How an antibody grips the edge of ribosomal protein bL21

Picture a phenylalanine on a strand of the target, a greasy ring in a neighborhood crowded with acids. What should an antibody put against it, and what should surround that contact? The target is large ribosomal subunit protein bL21 from bacteria, a component of the ribosome's large subunit. Everything here, structures and binding effects alike, is computed by scoring modelled interfaces; nothing is measured.

The target's sequence: MYAIIKTGGKQYRVAEGDVITIEKLEAAAEESVTFDEVLTVVNDGDVKVGAPLVDGAKVTGKVLEHGKAKKILVFKYKAKSNYRRRQGHRQPFTKVRIESIQA

The starting antibody, heavy then light variable domain: VH: EVQLVESGGGLVQPGGSLRLSCAASGFDIKYRTMHWVRQAPGKGLEWVASIYAYVDETSYADSVKGRFTISADTSKNTAYLQMNSLRAEDTAVYYCARLVRYQGVTIGGRNSPYWGQGTLVTVSS VL: DIQMTQSPSSLSASVGDRVTITCRASQSISDHSLAWYQQKPGKAPKLLIYSASTLQSGVPSRFSGSRSGTDFTLTISSLQPEDFATYYCQQAPNMYVYTFGQGTKVELK

Backbone model:
Amino acid sequence: MYAIIKTGGKQYRVAEGDVITIEKLEAAAEESVTFDEVLTVVNDGDVKVGAPLVDGAKVTGKVLEHGKAKKILVFKYKAKSNYRRRQGHRQPFTKVRIESIQA
Amino acid sequence: EVQLVESGGGLVQPGGSLRLSCAASGFDIKYRTMHWVRQAPGKGLEWVASIYAYVDETSYADSVKGRFTISADTSKNTAYLQMNSLRAEDTAVYYCARLVRYQGVTIGGRNSPYWGQGTLVTVSS
Amino acid sequence: DIQMTQSPSSLSASVGDRVTITCRASQSISDHSLAWYQQKPGKAPKLLIYSASTLQSGVPSRFSGSRSGTDFTLTISSLQPEDFATYYCQQAPNMYVYTFGQGTKVELK
């Protein structure tokens, strides 16, 4: 069983026990969180696709830690794109263990 | 329980300085964005500054940039607002707050902001 | 920057009246970034509505929030004496920067 969740403008494929790194949450370590924006739930070939969200679906997690990552990324391996270099600014993040998926 | 207690307000002359303190309890300010919000007498709420101490990220309203500095001492669980070059229009009650930004994630089953009771700053000759 | 224009600036109403307050964003914003606060004299603001329409825990159900385009509305379905206060919308596009509307003072007749 897995779900596609949305947080911080990004999508994550998650299953119970997974550890994901997401945009910083205003939460303490060991605090429980609920991801309210569930886009898809897949359970043994049964696929629930949201329009845009799966009604009544919830994914719970536990905050493991917070951190700061190098956030200036330059995509030069393909076509040129707009990008912004942000010196002295690092992207805050939160690591979360997925505890349960409820559909 | 979460509490925020502001101190350091008072009467100051134009061009003077004050340092406000916000003592927090019931949570670790290192991992929360702390805000200062002010309210001039008879006026509305104005956001002033924020700090996220864990990554040392600060932001300021245009009205205070270059004059005010927000900081935190995480060992004392206290945020500060250093106010320099004070003007009459800086006269206000200053609130310390832990505000909530919803991100599609419910934390601890609730999304609750916390505000202090405020400290008055009067800038007058 | 996104400006939040709140109207009316004040109103007078009787107990039992339906009260409507509007906050207009200068451009399209996410429901997630919009909240409503109540402030009584001498007190810090109290959160009523977050995510444009979600009622905060412990807030009476006579309060509700809605949206039409760039217009966000706070409604009090049946005004009570304790609802005398000033109301603010708040916009927070990110975790660092917040903007408040100018406020609406609700006076009981």
């Amino acid at each position: 069983m897995y779900a596609i969740i949305k947080t911080g403008g990004k999508q994550y494929r998650v299953a119970e026990g997974d550890v994901i790194t997401i945009e910083k949450l205003e939460a303490a370590a060991e605090e429980s969180v609920t991801f309210d924006e569930v886009l898809t739930v897949v359970n043994d070939g049964d696929v629930k696709v949201g329009a845009p969200l799966v009604d009544g679906a919830k994914v719970t997690g536990k905050v493991l830690e917070h951190g700061k990552a190098k956030k200036i990324l330059v995509f030069k391996y393909k076509a040129k794109s707009n990008y912004r270099r942000r010196q002295g600014h690092r992207q805050p993040f939160t690591k979360v263990r997925i505890e349960s998926i409820q559909a | 329980e979460v509490q925020l207690v502001e101190s350091g307000g008072g009467l100051v002359q134009p061009g003077g300085s004050l340092r406000l303190s916000c003592a927090a309890s019931g949570f670790d300010i290192k991992y929360r964005t702390m805000h200062w919000v002010r309210q001039a007498p008879g006026k509305g709420l104005e956001w002033v500054a924020s700090i996220y101490a864990y990554v040392d990220e600060t932001s300021y309203a245009d009205s205070v940039k270059g004059r005010f500095t927000i900081s935190a001492d995480t060992s004392k669980n206290t945020a500060y607002l250093q106010m320099n070059s004070l003007r009459a229009e800086d006269t206000a009650v200053y609130y310390c707050a832990r505000l909530v930004r919803y991100q599609g994630v419910t934390i601890g089953g609730r999304n609750s902001p916390y505000w202090g009771q405020g400290t008055l700053v009067t800038v007058s000759s | 920057d996104i400006q939040m224009t709140q109207s009316p600036s004040s109103l007078s109403a009787s107990v039992g009246d339906r009260v409507t307050i509007t906050c207009r964003a200068s451009q399209s914003i996410s429901d997630h970034s919009l909240a409503w606060y109540q402030q009584k004299p001498g007190k810090a603001p109290k959160l009523l509505i977050y995510s444009a329409s979600t009622l905060q825990s412990g807030v009476p159900s006579r309060f509700s929030g809605s949206r039409s385009g760039t217009d966000f509305t706070l409604t009090i379905s049946s005004l009570q004496p304790e609802d005398f206060a000033t109301y603010y919308c708040q916009q927070a596009p990110n975790m660092y920067v917040y903007t408040f509307g100018q406020g609406t003072k609700v006076e009981l007749k």

Binder residues carry the prefix H: or L:, numbered straight along each chain; residues without a prefix belong to the target. Our phenylalanine is Phe35. In the starting model H:Val105, in the third heavy loop, packs against it and against Leu25 and Val33. The same loop runs along the target strand, pairing backbone to backbone at Thr34, Asp36 and Ser32. Around it, H:Arg32 forms a salt bridge with Glu31, and H:Tyr54 reaches His66. This antibody is our first parent, the design against which each new one is compared.

Begin with H:Thr106, in the middle of that third heavy loop. It pairs with the backbone of Thr34 and hydrogen-bonds to Asp36. L:Met95, in the third light loop, packs on Lys24. What is the expected effect on binding of changing H:Thr106 to Tyr and L:Met95 to His together? The prediction is that they diminish it, so the parent stays. The model does not place either new side chain reliably. Perhaps the bulky tyrosine fits poorly where a small polar residue sat, but the pair cannot tell us which change costs more.

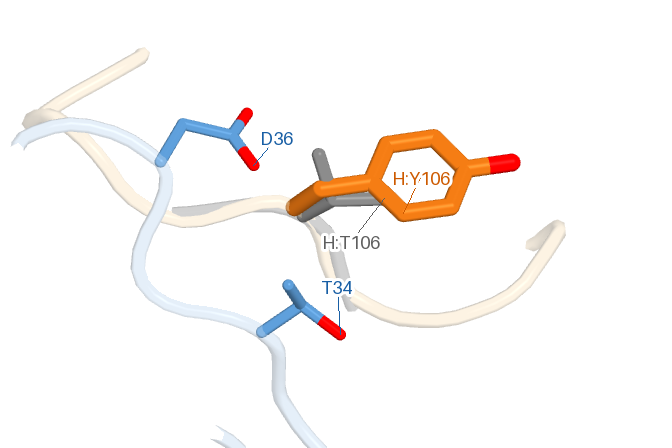
H:Thr106 to Tyr near the target's Thr34 and Asp36, with the old side chain in gray, the new one in orange and the target's residues in blue. Throughout, dashed lines are the polar contacts of just the one model drawn; the text follows the consensus of the predictions, so the two can differ.

Now the residue facing Phe35. Change H:Val105 to Ala, and with it H:Gly108 to Trp, where the glycine's backbone pairs with that of Ser32. Is this design worse at binding than the parent? Yes, and by a wide margin, according to the prediction; the parent is kept. No dependable contacts can be read for the new residues. Alanine offers less greasy surface and tryptophan is far larger than glycine, so either could plausibly hurt.

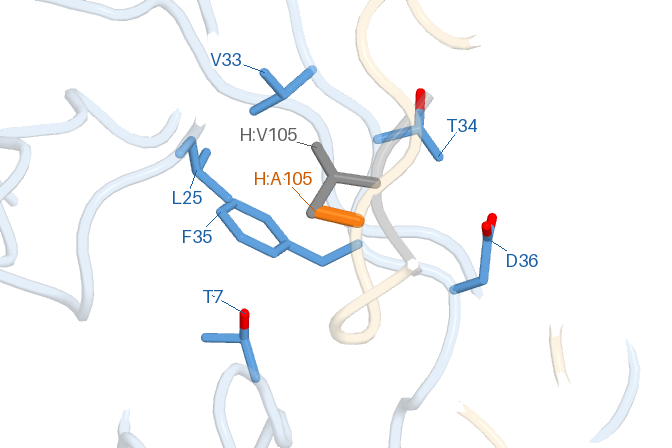
H:Val105 to Ala, drawn with the target's Leu25, Val33, Phe35 and their neighbors.

H:Tyr54 sits in the second heavy loop, where its side chain hydrogen-bonds to the backbone of His66 and its ring packs on that residue. Suppose it becomes Lys while H:Thr106 becomes Tyr. Would the binder hold the target more firmly? No, much less firmly, the model predicts, and the parent is unchanged. The new contacts remain uncertain. Lysine has no aromatic ring to lay on His66, which may be part of the loss.

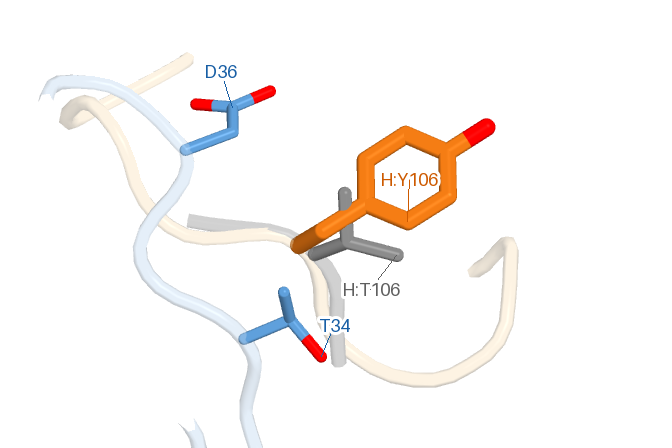
H:Thr106 to Tyr beside the target's Thr34 and Asp36.

What would you expect if two neighbors changed at once, H:Val105 to Gln and H:Thr106 to Arg? The first gives up a greasy side chain that packs on Leu25, Val33 and Phe35; the second replaces the partner of Thr34 and Asp36. Expect much weaker binding, says the prediction, so we return to the same parent. Neither replacement has a trustworthy position. Polar glutamine is likely a poor match for that greasy patch.

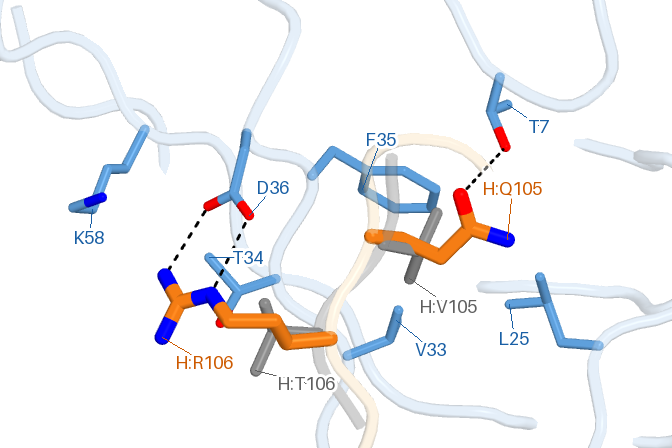
H:Val105 to Gln and H:Thr106 to Arg, with the target's Leu25, Val33, Phe35, Asp36 and nearby residues.

If tyrosine and arginine are too big at H:106, is a greasy residue any better? Take H:Thr106 to Ile, together with H:Tyr54 to Arg, which removes the ring over His66. What is the expected outcome? Probably greatly diminished binding, and the parent holds its place. The model leaves the new contacts unsettled, but isoleucine's side chain cannot hydrogen-bond to Asp36 as threonine's can, a likely cost.

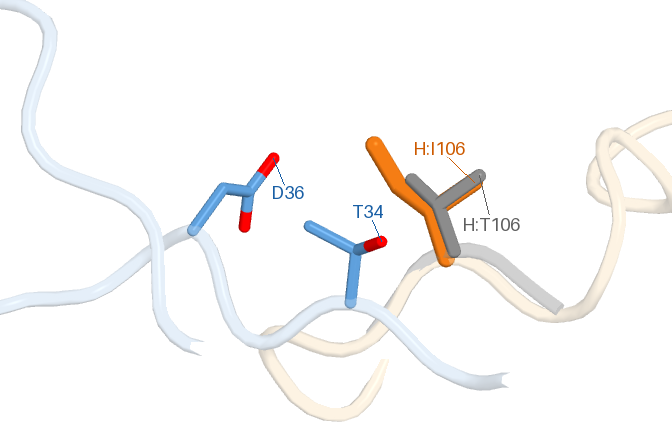
H:Thr106 to Ile near the target's Thr34 and Asp36.

Next comes H:Ile107, one step along the loop, packing on Glu26, Ala27 and Glu31. Change it to Leu, and again change H:Tyr54 to Arg. What does this do to the interaction with the target? By prediction it loosens it badly, and the parent remains. We get no firm view of the new contacts. Leucine is as greasy as isoleucine, so losing the tyrosine ring may matter more, though this design cannot separate the two.

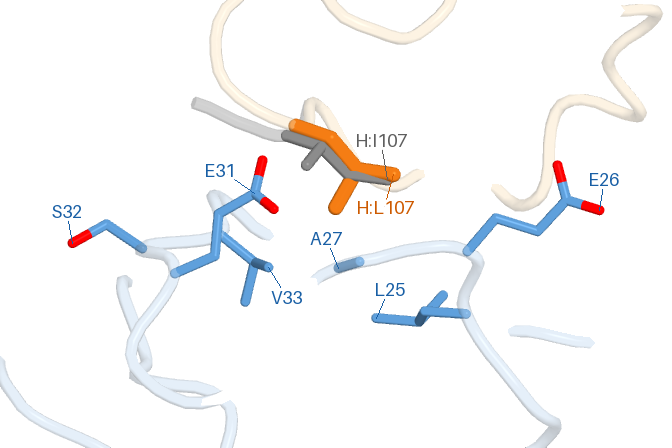
H:Ile107 to Leu, with the target's Glu26, Ala27, Glu31, Val33 and neighbors.

H:Arg101, near the start of the third heavy loop, only grazes Glu23. H:Gly104 pairs backbone to backbone with Asp36. What effect on binding should we expect from H:Arg101 to Lys with H:Gly104 to Trp? A large loss is predicted, and nothing is carried forward. The contacts cannot be drawn with confidence. Lysine keeps arginine's positive charge, so the suspicion falls on the bulky tryptophan, but it is only a suspicion.

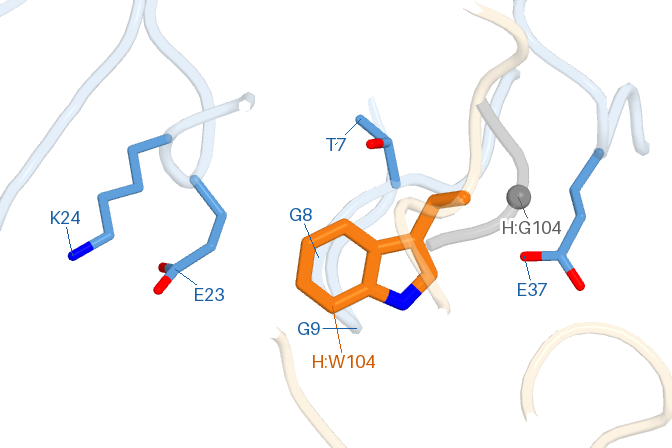
H:Gly104 to Trp, with the target's Thr7, Gly8, Glu23, Lys24 and others nearby.

Asp36 is an acid, so would positive charges please it? H:Tyr102 hydrogen-bonds to it, and so does H:Thr106. Change the first to Lys and the second to Arg: is the result worse than the parent? Yes, far worse in the prediction, and the parent stands. The modelled positions are too doubtful to interpret. Opposite charge alone evidently does not replace what the tyrosine and threonine provide together.

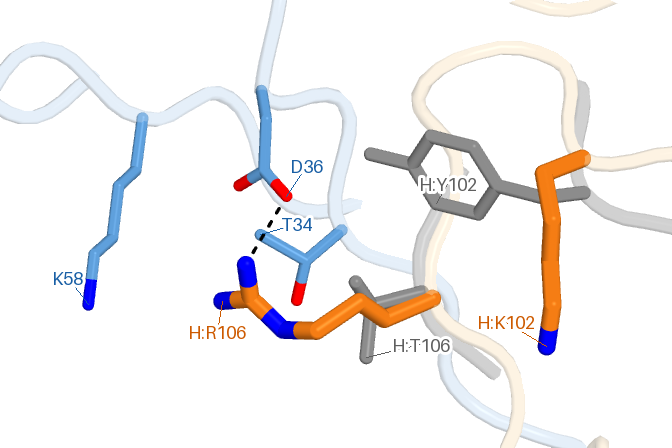
H:Tyr102 to Lys and H:Thr106 to Arg, with the target's Thr34, Asp36 and Lys58.

H:Gln103 reaches the backbone of Lys24 with its side chain. Let it become Glu, and let H:Ile107, packed on Glu26, Ala27 and Glu31, become Leu. Would this binder hang on more firmly? No, far less firmly, by prediction, and we keep the parent. No clear contacts emerge for either residue. An acid near Lys24 sounds attractive, so the result is not easily explained; the target's many nearby acids may count against it.

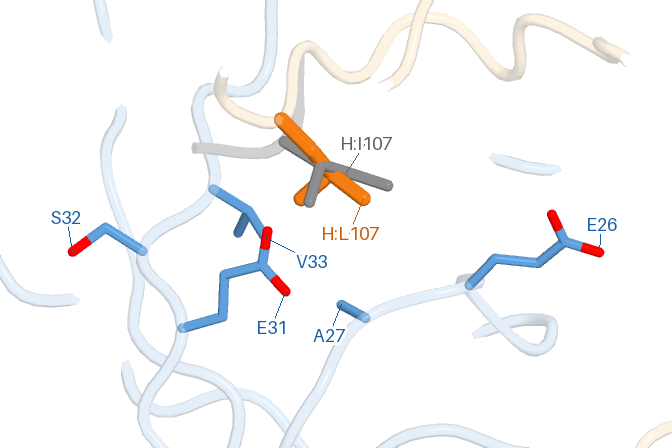
H:Ile107 to Leu beside the target's Glu26, Ala27, Glu31, Ser32 and Val33.

What if H:Gln103 loses its side chain altogether, becoming Gly, while H:Gly108, the backbone partner of Ser32, becomes Pro? Expect much weaker binding, the model says; the parent is retained. Where the altered loop settles is unclear. Glycine cannot make the glutamine's side-chain hydrogen bond, and proline stiffens the backbone, so both are plausible culprits.

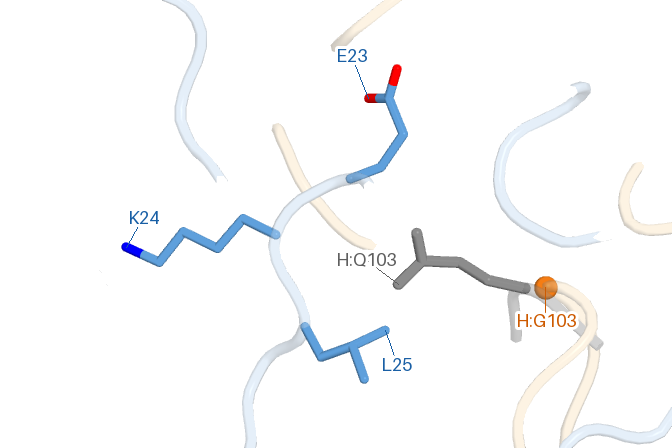
H:Gln103 to Gly near the target's Glu23, Lys24 and Leu25.

Back to the Phe35 contact, with a gentler change: H:Val105 to Ile, one carbon larger and just as greasy. Alongside it, H:Arg101, which grazes Glu23, becomes Pro. What is the expected outcome? Probably diminished binding, and the parent survives. The new arrangement is not well resolved. The valine site may have little room to spare, or the rigid proline may disturb the loop; the pair does not say.

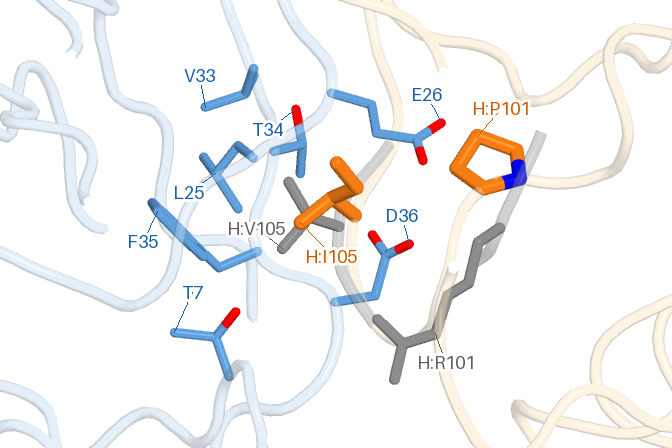
H:Arg101 to Pro and H:Val105 to Ile, with the target's Leu25, Glu26, Val33, Phe35 and neighbors.

Now a residue in the first heavy loop. H:Thr33 hydrogen-bonds to Glu26 through both its backbone and its side chain. Change it to Val, and change H:Arg101, still only grazing Glu23, to Tyr. What happens to the interaction? It tightens, by prediction, and this design becomes the parent. H:Val33 keeps the backbone hydrogen bond and packs on Glu26, while H:Tyr101 lightly meets Glu26. Yet H:Gln103 loses its bond to Lys24's backbone, and H:Val105 its packing on Val33. The contact list does not explain the gain.

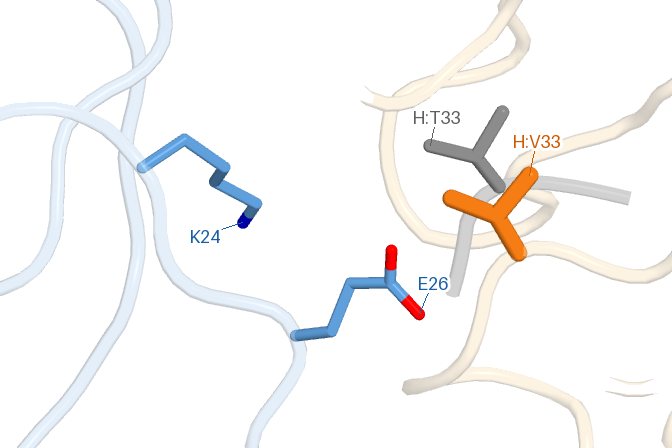
H:Thr33 to Val beside the target's Lys24 and Glu26.

In this new parent H:Ile107 packs on Glu26 and Ala27, and L:His32, in the first light loop, hydrogen-bonds to Glu37. Make both Tyr. What effect is expected? Diminished binding, so the parent is unchanged. Curiously, contacts increase: H:Tyr107 bonds to Glu26's backbone and packs on Glu26, Ala27 and Val33, while L:Tyr32 keeps its bond to Glu37 and packs there too. More contacts do not guarantee a better prediction; tyrosine's bulk at H:107 may carry a cost they do not show.

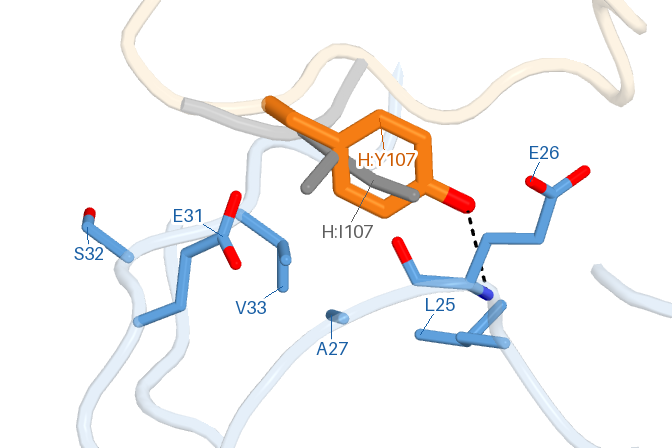
H:Ile107 to Tyr, with the target's Glu26, Ala27, Glu31, Val33 and neighbors.

Could histidine serve at two places, H:Tyr54 over His66 and H:Ile107 over Glu26 and Ala27? Is that design worse than the parent? Yes, far worse in the prediction, and the parent stays. H:His54 still packs on His66 but loses the hydrogen bond to its backbone. H:His107 gains a hydrogen bond to Glu31 and keeps Ala27, yet H:Gly108 no longer pairs with Ser32. Those lost bonds probably outweigh the gain.

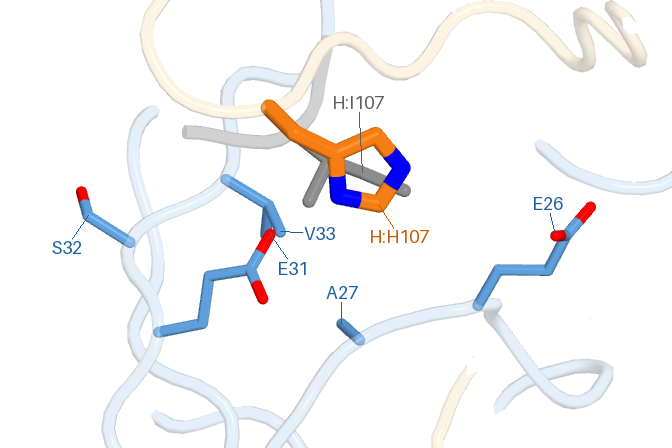
H:Ile107 to His, with the target's Glu26, Ala27, Glu31, Ser32 and Val33.

Return to the loop's center. H:Gly104 pairs with the backbone of Asp36, and H:Val105 packs on Leu25 and Phe35. With the glycine changed to Ser and the valine to Ala, would the grip be firmer? No, much weaker, by prediction, and the parent is kept. The contacts cannot be assigned securely. Alanine's smaller greasy surface against Phe35 is a likely contributor, and serine's share is unknown.

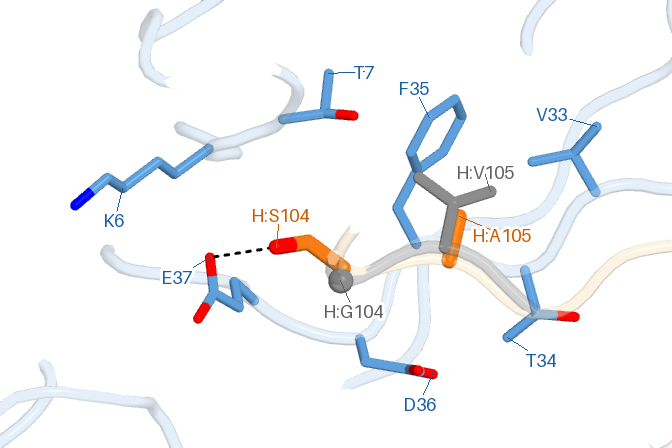
H:Gly104 to Ser and H:Val105 to Ala, with the target's Thr7, Val33, Phe35, Asp36 and neighbors.

H:Tyr101 now grazes Glu26, and H:Gln103 grazes Glu37. What would you expect from H:Tyr101 to Thr with H:Gln103 to Glu? Expect far weaker binding, the model suggests; the parent remains. H:Thr101 still grazes Glu26, and H:Glu103 shifts to the edge of Thr7 and Gly8. Elsewhere, H:Tyr102 loses Asp36 and L:His32 loses Glu37. An added negative charge among the target's acids may push the loop away.

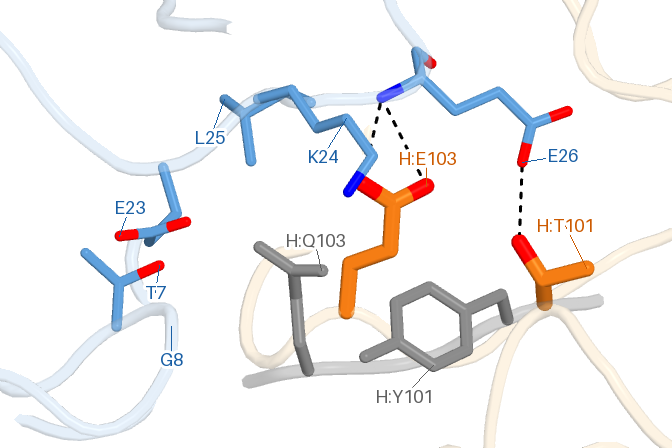
H:Tyr101 to Thr and H:Gln103 to Glu, with the target's Thr7, Gly8, Glu23, Lys24 and Glu26.

What about trimming H:Ile107, which packs on Glu26 and Ala27, to Val, with H:Pro113 to Ala farther along the loop, where the proline has no steady contact with the target? What is the expected outcome? Probably improved binding, and this design takes over as the parent. H:Val107 packs on Ala27, Glu31 and Val33; H:Ala113 still has no steady contact. A slightly smaller greasy residue may suit this spot, though the proline change could also contribute.

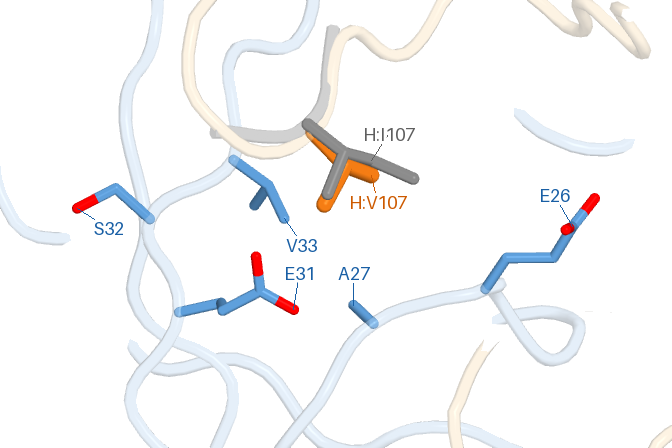
H:Ile107 to Val beside the target's Glu26, Ala27, Glu31, Ser32 and Val33.

That design is the overall best, predicted to bind far better than the starting antibody, with moderate confidence in its modelled interface. It carries four changes: H:Thr33 to Val, H:Arg101 to Tyr, H:Ile107 to Val and H:Pro113 to Ala.

Its full sequence: VH: EVQLVESGGGLVQPGGSLRLSCAASGFDIKYRVMHWVRQAPGKGLEWVASIYAYVDETSYADSVKGRFTISADTSKNTAYLQMNSLRAEDTAVYYCARLVYYQGVTVGGRNSAYWGQGTLVTVSS VL: DIQMTQSPSSLSASVGDRVTITCRASQSISDHSLAWYQQKPGKAPKLLIYSASTLQSGVPSRFSGSRSGTDFTLTISSLQPEDFATYYCQQAPNMYVYTFGQGTKVELK

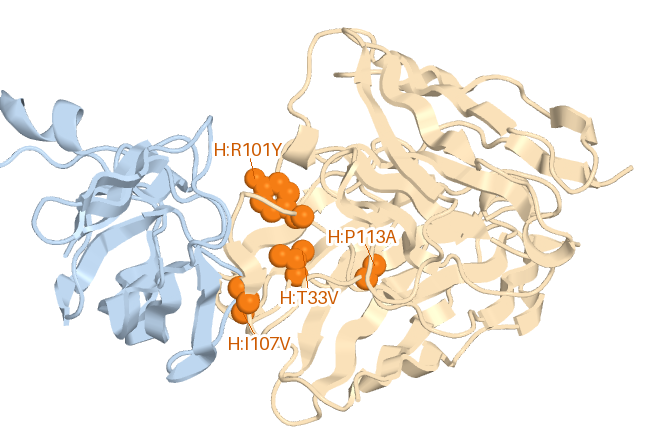
The whole final complex, with the target in pale blue, the binder in pale orange and the side chains that differ from the start as orange spheres.

So what does this target want from a binder? The predictions favor a third heavy loop laid along the target strand, its backbone pairing with Ser32, Thr34 and Asp36. At H:105 they favor valine against Leu25 and Phe35: designs with alanine, glutamine or isoleucine there all fall short, though each carries a second change. At H:106 they favor small, polar threonine over tyrosine, arginine or isoleucine, with the same caution. At H:107 a compact greasy valine does best; leucine, tyrosine and histidine appear only in weaker designs.

Around that core, H:Tyr54 seems worth keeping for its ring and hydrogen bond at His66, since lysine, arginine and histidine all appear in much weaker designs. H:Tyr102 seems worth keeping for Asp36, and H:Arg32, never changed, answers Glu31 with opposite charge. H:Val33 sits well against Glu26 in the best design. Lys24 is met by H:Tyr52, H:Val55, L:Met95 and L:Tyr96, and by a salt bridge from H:Glu57.

What should be avoided? The predictions speak against bulk or stiffness at the glycines H:104 and H:108, and against glutamate at H:103, though always in paired changes. They also warn against counting contacts as proof: a design can gain several and still be predicted to bind less well.